# Design review: a minibinder against a bacterial DUF1330 domain-containing protein

A methionine stood out at the site on this bacterial DUF1330 domain-containing protein, offering a flexible, nonpolar side chain on a largely helical surface. It shared the site with alanine, valine and leucine, along with charged lysines and glutamates.

Target sequence: MSKGYLIAHLKVHDKEGMEKFKQMSGPTIGEHGGKVLVREPSPDVREGENLGTVILIEFESIDAARKFYESEKYQAAKAVRELAAKAHLVLVEGN

Starting binder, 65 residues: NPNVDNSTPGERRALDEFVRQMLSLMPERPSEKEIEFFVYVVRKKFPNASRARARSVLLKVMAEQ

Structure prediction before any mutation:
């Protein structure tokens, strides 16, 4: 079964709010079987703009990633993140 | 208008549920200085709620926990 991935770039403008989001969302990631493979605040940008912190989370499937994203717990945490960072976030299925 | 509450009964129940869920995710209760930040979070999610109602629900749920 192909893995599912959450890939995000976060331009953080409120570090305290971002820390609160991490505390709120962290347990929910684990509850859905997510593994944070990358959390890099200072990526080695080689081409294009610096889009901020890079996040990569692996799930057992794309459906698991979708259930995580759509969960009430994650959506409550997301409300906090939206005030602390500009995000580009996608859910993709792996090979 | 943050001073006027245009919430439906359904929206009021959803706001209460959201606040309970949001606070349950926090390892510690919001500090006094954080209260207005979380009132703003609640109102972004529920724009028909007045500031006073959002604050009242937040404080009520904090007191229950």
């Amino acid at each position: 079964m192909s893995k599912g991935y959450l890939i995000a770039h976060l331009k953080v403008h409120d570090k305290e709010g971002m820390e609160k989001f991490k505390q709120m969302s962290g347990p929910t990631i684990g509850e859905h079987g997510g593994k944070v493979l990358v959390r890099e605040p200072s990526p080695d940008v080689r081409e294009g703009e610096n889009l901020g912190t890079v996040i990569l989370i692996e799930f057992e499937s794309i459906d698991a990633a979708r259930k995580f994203y759509e969960s009430e717990k994650y959506q409550a945490a997301k409300a906090v993140r939206e005030l602390a960072a500009k995000a580009h976030l996608v859910l993709v299925e792996g090979n | 208008n943050p001073n006027v509450d245009n919430s439906t009964p359904g929206e009021r129940r959803a706001l209460d549920e959201f606040v309970r869920q949001m606070l349950s995710l926090m390892p510690e209760r919001p500090s006094e200085k954080e209260i207005e930040f979380f009132v703003y979070v609640v109102r972004k999610k529920f724009p028909n709620a007045s500031r006073a109602r959002a604050r009242s629900v937040l404080l009520k749920v904090m007191a229950e926990q």

All structures and outcomes here were predicted computationally, and none was tested experimentally.

In the starting model, the binder's first helix placed F18, Q21 and L25 against the target. A loop carried M26 and P27, and the second helix supplied E34, F37, F38, Y40 and V41. Each round was compared with the parent sequence, meaning the best design up to that point.

## 1. P27Y and F37W

Predicted binding deteriorated after P27Y and F37W. Binder P27 had rested on target Q23, and binder F37 on target V80 and L83. The variant could not be placed reliably. The larger rings may have fitted poorly, though either mutation could have been responsible. Neither was kept.

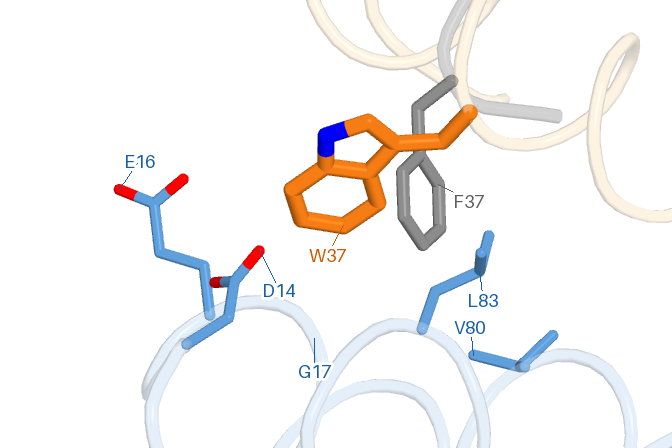
F37W is shown near target E16, V80 and L83, with the old side chain gray, the new one orange and target residues blue. Here and below, any dashes link polar atoms that lie close in one sampled model; the discussion ignores those that don't recur across predictions.

## 2. M22F and Y40L

M22F with Y40L was a probable wash. In the first helix, F22 settled against target M24, A76 and V80, where methionine had only grazed M24 and A76. However, L40 kept little of the tyrosine's contact with target L83, and binder F18 left target A76 and A79. Gains and losses may have cancelled, and the parent sequence stayed.

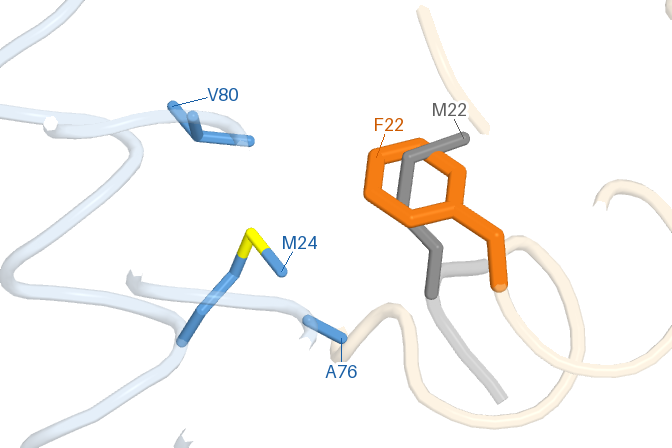
M22F is shown with target M24, A76 and V80.

## 3. R12I and M26V

R12I and M26V were expected to leave the complex about as strong as before. Position 12, in the binder's first helix, had no lasting target contact with either side chain. V26 lay against target M24 as methionine had, suggesting that a smaller nonpolar residue sufficed. The pair was not adopted.

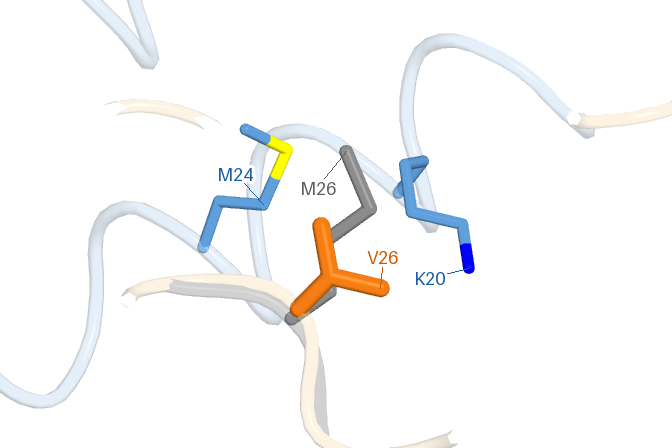
M26V is shown with target K20 and M24.

## 4. P27T and Y40V

Modelled binding remained comparable after P27T and Y40V. Threonine gave up the proline's contact with target Q23, while V40 still met target L83. Neither that loop contact nor the tyrosine ring appeared essential. The parent sequence was retained.

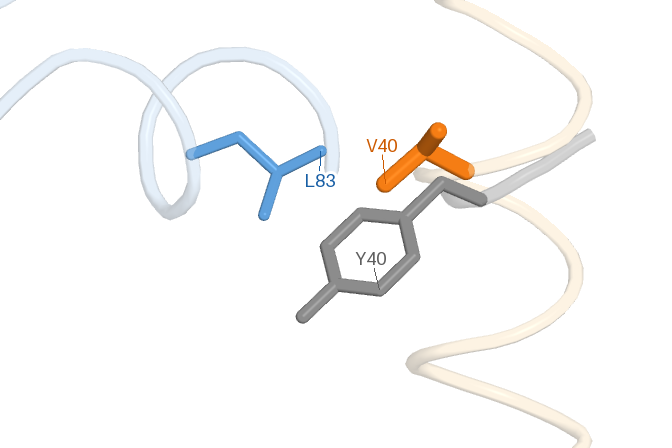
Y40V is shown with target L83.

## 5. F37V and F38Y

F37V with F38Y was a probable impairment. Binder F37 had covered target V80 and L83, and binder F38 had lain along target K20. No dependable arrangement emerged for the variant, which was dropped. Valine may have removed useful nonpolar surface, or the tyrosine hydroxyl may have been hard to accommodate.

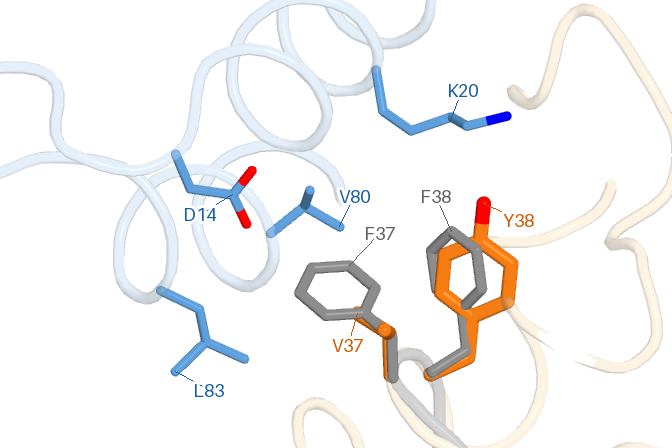
F37V and F38Y are laid onto the parent's pose beside target K20, V80 and L83.

## 6. Y40L and K44R

Y40L and K44R were expected to strengthen the complex greatly. In the second helix, R44 lay against target L83, which lysine had only brushed, while L40 largely withdrew from it. Arginine's broad, flat end may have covered that leucine better. Y40L had brought no evident gain in round 2, which pointed toward K44R without isolating it. Both mutations entered the parent sequence.

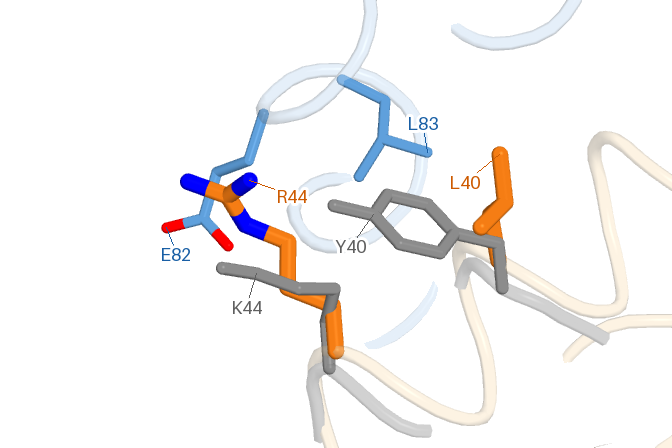
K44R and Y40L are shown with target E82 and L83.

## 7. L25Q and M26F

Computed binding stayed comparable after L25Q and M26F. Q25 preserved the leucine's contacts with target M24 and K73 and added hydrogen bonds to their backbone. F26 spread beyond target M24 to K20 and Q23. The cost of taking a polar amide out of water may have offset these additions. Neither mutation was carried forward.

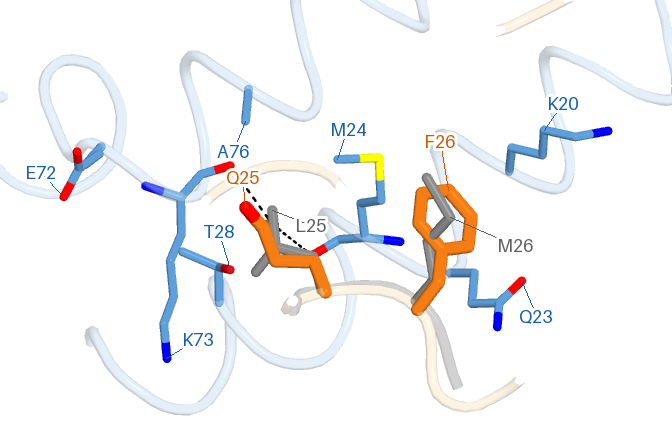
L25Q and M26F are shown with target K20, Q23, M24 and K73.

## 8. M22L and V41L

M22L with V41L was a probable impairment, and a large one. In the parent, binder M22 met target V80, and binder V41 sat on target A79 and V80. The variant had no convincing docked position and was discarded. Leucine's shape at either position may have disturbed a close fit around target V80.

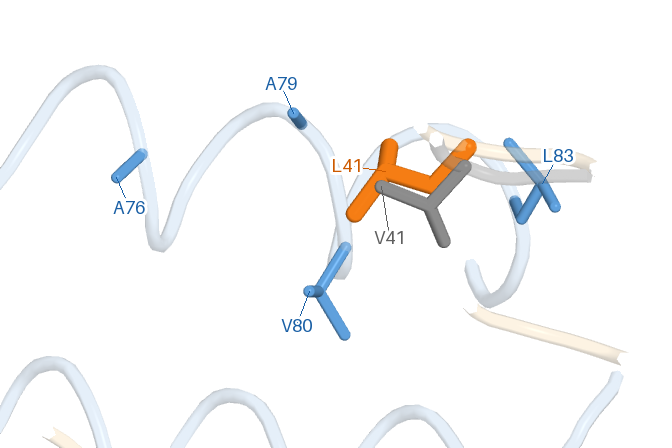
V41L is laid onto the parent's pose beside target A76, A79, V80 and L83.

## 9. F37W and V41L

F37W and V41L were expected to weaken the complex severely. Both enlarged binder side chains that had rested on target V80, and the model again found no trustworthy placement. Each mutation had already appeared in a poorer variant, so crowding was plausible at either position. The parent sequence stood.

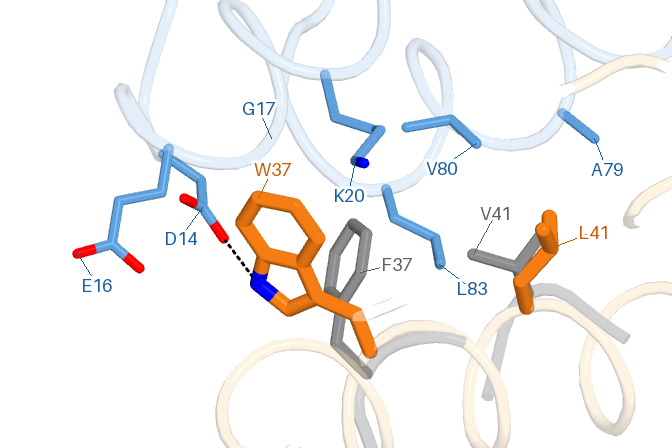
F37W and V41L are shown with target A79, V80 and L83.

## 10. K33Q and E34L

Predicted binding deteriorated sharply after K33Q and E34L. Binder E34 had formed a salt bridge with target K20, whereas leucine only skimmed target E16 and K20. Binder F38 also lost its hold on that lysine, and Q33 lacked K33's faint contact with target E16. Lost charge pairing along the second helix was a likely cause, and both mutations were dropped.

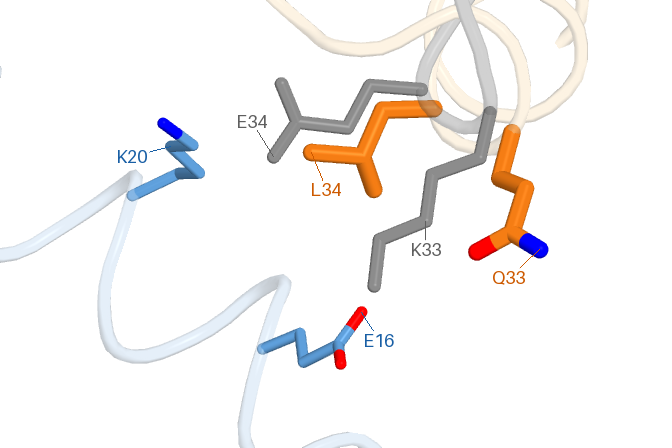
E34L and K33Q are shown with target E16 and K20.

## 11. L25Y and K33F

L25Y with K33F was a probable major impairment. Y25 hydrogen-bonded to target E72 but abandoned the leucine's contact with target M24, and binder F18 came off target A76. F33 made no steady contact. The new hydrogen bonding apparently could not repay the disturbed packing or the lost positive charge near target E16. Neither mutation was kept.

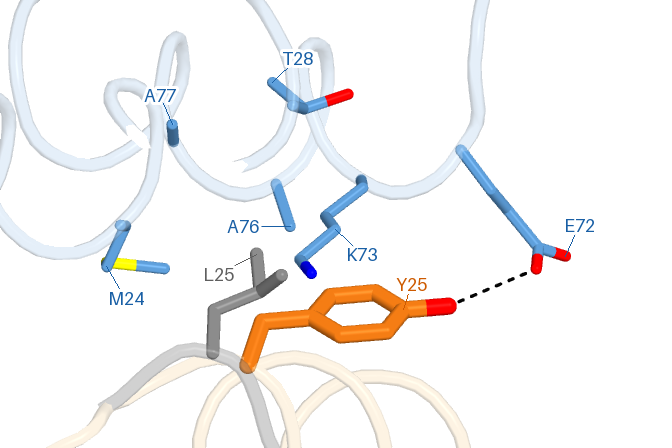
L25Y is shown with target M24, E72, K73 and A76.

## 12. F18S and R44L

F18S and R44L were expected to weaken the complex greatly. Binder F18 had covered target A76 and A79, and binder R44 had covered target L83. The variant's position was too uncertain to read contacts from. Serine probably left the alanines bare, and leucine lacked arginine's reach and charge, but the effects could not be separated. The parent sequence stayed.

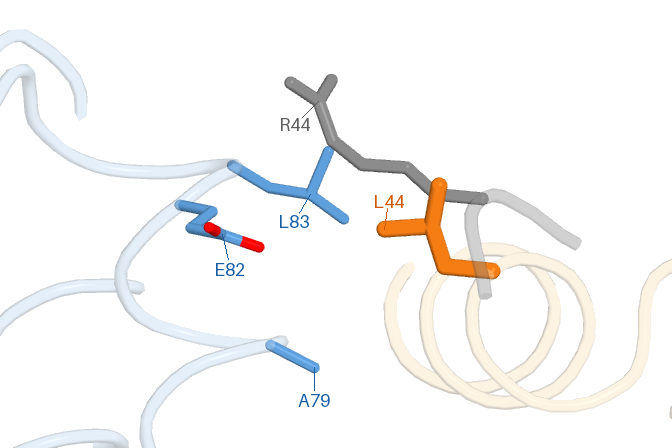
R44L is shown with target A79, E82 and L83.

## 13. Q21V and M26V

Modelled binding improved markedly after Q21V and M26V. Glutamine had leaned on target K73, whereas V21 fitted against target E72, K73 and A76. A compact nonpolar group plausibly suited the alanine and the hydrocarbon stems of the charged residues. V26 held the existing contact with target M24 and had been part of a neutral pair in round 3, making Q21V the likelier contributor. Both joined the parent sequence.

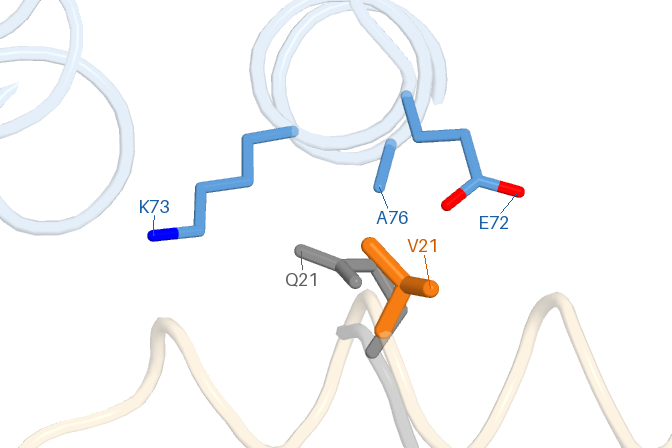
Q21V is shown with target E72, K73 and A76.

## 14. V21K and L25W

V21K with L25W was a probable severe impairment. K21 gained a salt bridge with target E72 but lost the valine's contacts with target K73 and A76. W25, like tyrosine in round 11, shifted from target M24 toward E72 and A76, and binder F38 left target V80. The bulkier pair may have unseated the nonpolar face, and it was not retained.

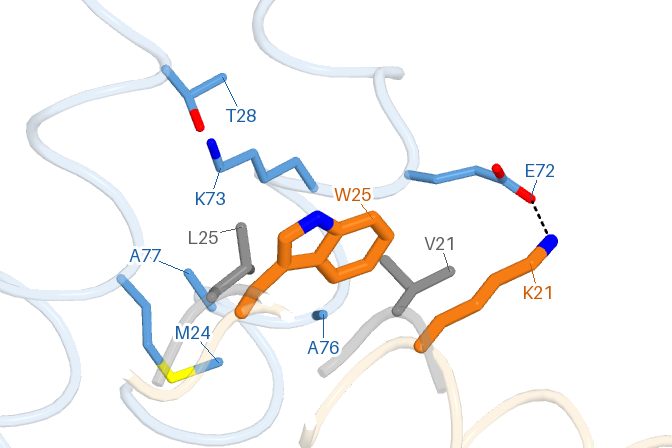
L25W and V21K are shown with target M24, E72, K73 and A76.

## 15. E28G and L40R

E28G and L40R were expected to leave the complex essentially unchanged. Binder loop position 28 engaged the target in neither form, and R40 only brushed target L83, as leucine had. Both positions seemed peripheral, and the parent sequence was kept.

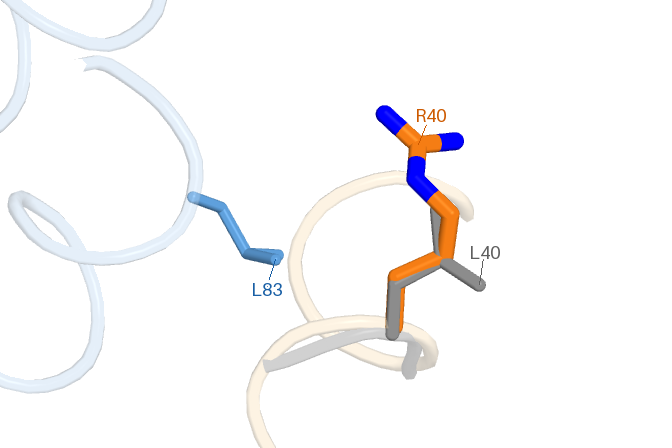
L40R is shown with target L83.

## 16. V21E and V41I

Computed binding deteriorated steeply after V21E and V41I. With no reliable model of the bound variant, the explanation rested on the parent's contacts. Glutamate at binder position 21 may have repelled target E72, while isoleucine's extra carbon may have crowded target A79 and V80. Both mutations were discarded.

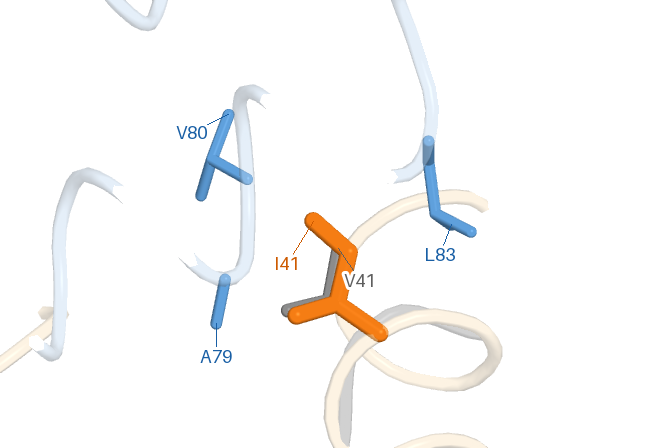
V41I is laid onto the parent's pose beside target A79, V80 and L83.

## 17. E17H and P27Q

E17H with P27Q was a probable improvement. In the first helix, binder E17 had held a negative charge close to target E72. Histidine instead lay against that glutamate and hydrogen-bonded to it. Binder Q27 made only glancing contact with target Q23 and P27, so relief of repulsion seemed the better explanation, although it was not tested alone. Both mutations were kept.

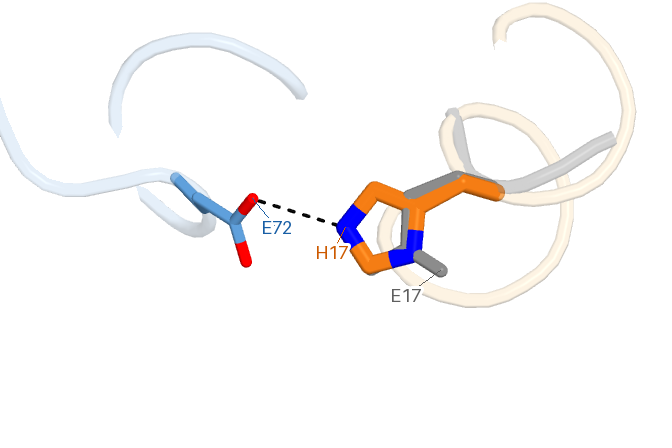
E17H is shown with target E72.

## The final design

The best design came from round 17 and carried E17H, Q21V, M26V, P27Q, Y40L and K44R. It ranked far above the start, with a confidently predicted interface.

Final sequence: NPNVDNSTPGERRALDHFVRVMLSLVQERPSEKEIEFFVLVVRRKFPNASRARARSVLLKVMAEQ

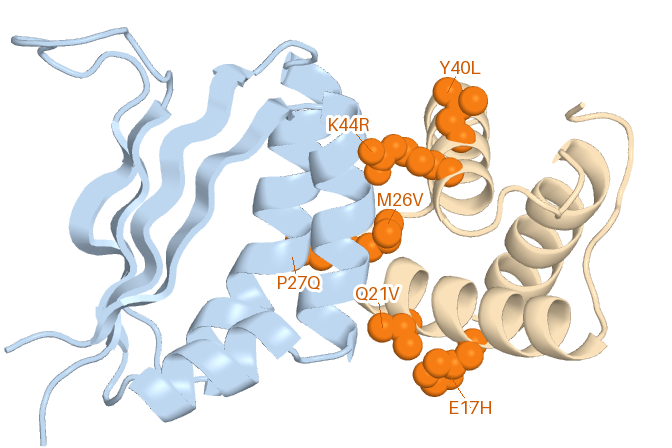
The whole final complex is shown with the target pale blue, the binder pale orange and side chains that differ from the start as orange spheres.

## What this target wanted from a binder

The predictions favored a closely fitted nonpolar face. On the binder's first helix, that meant aromatic F18 over target A76 and A79, compact V21 against target E72 and K73, and medium-sized L25 reaching target M24. On the second, it meant phenylalanines at 37 and 38 and a small valine at 41, gathered around target V80.

Around that face, the predictions favored complementary polar partners: binder H17 with target E72, and salt bridges from binder K33, E34 and R44 to target E16, K20 and E82, respectively. Binder positions 26, 27 and 40 tolerated several side chains.

Because mutations came in pairs, the cautions remained inferences. The predictions disfavored designs that enlarged binder V41, resized F37, shrank F18, put a charge at 21 or an aromatic ring at 25, or removed the charges at 33, 34 and 44.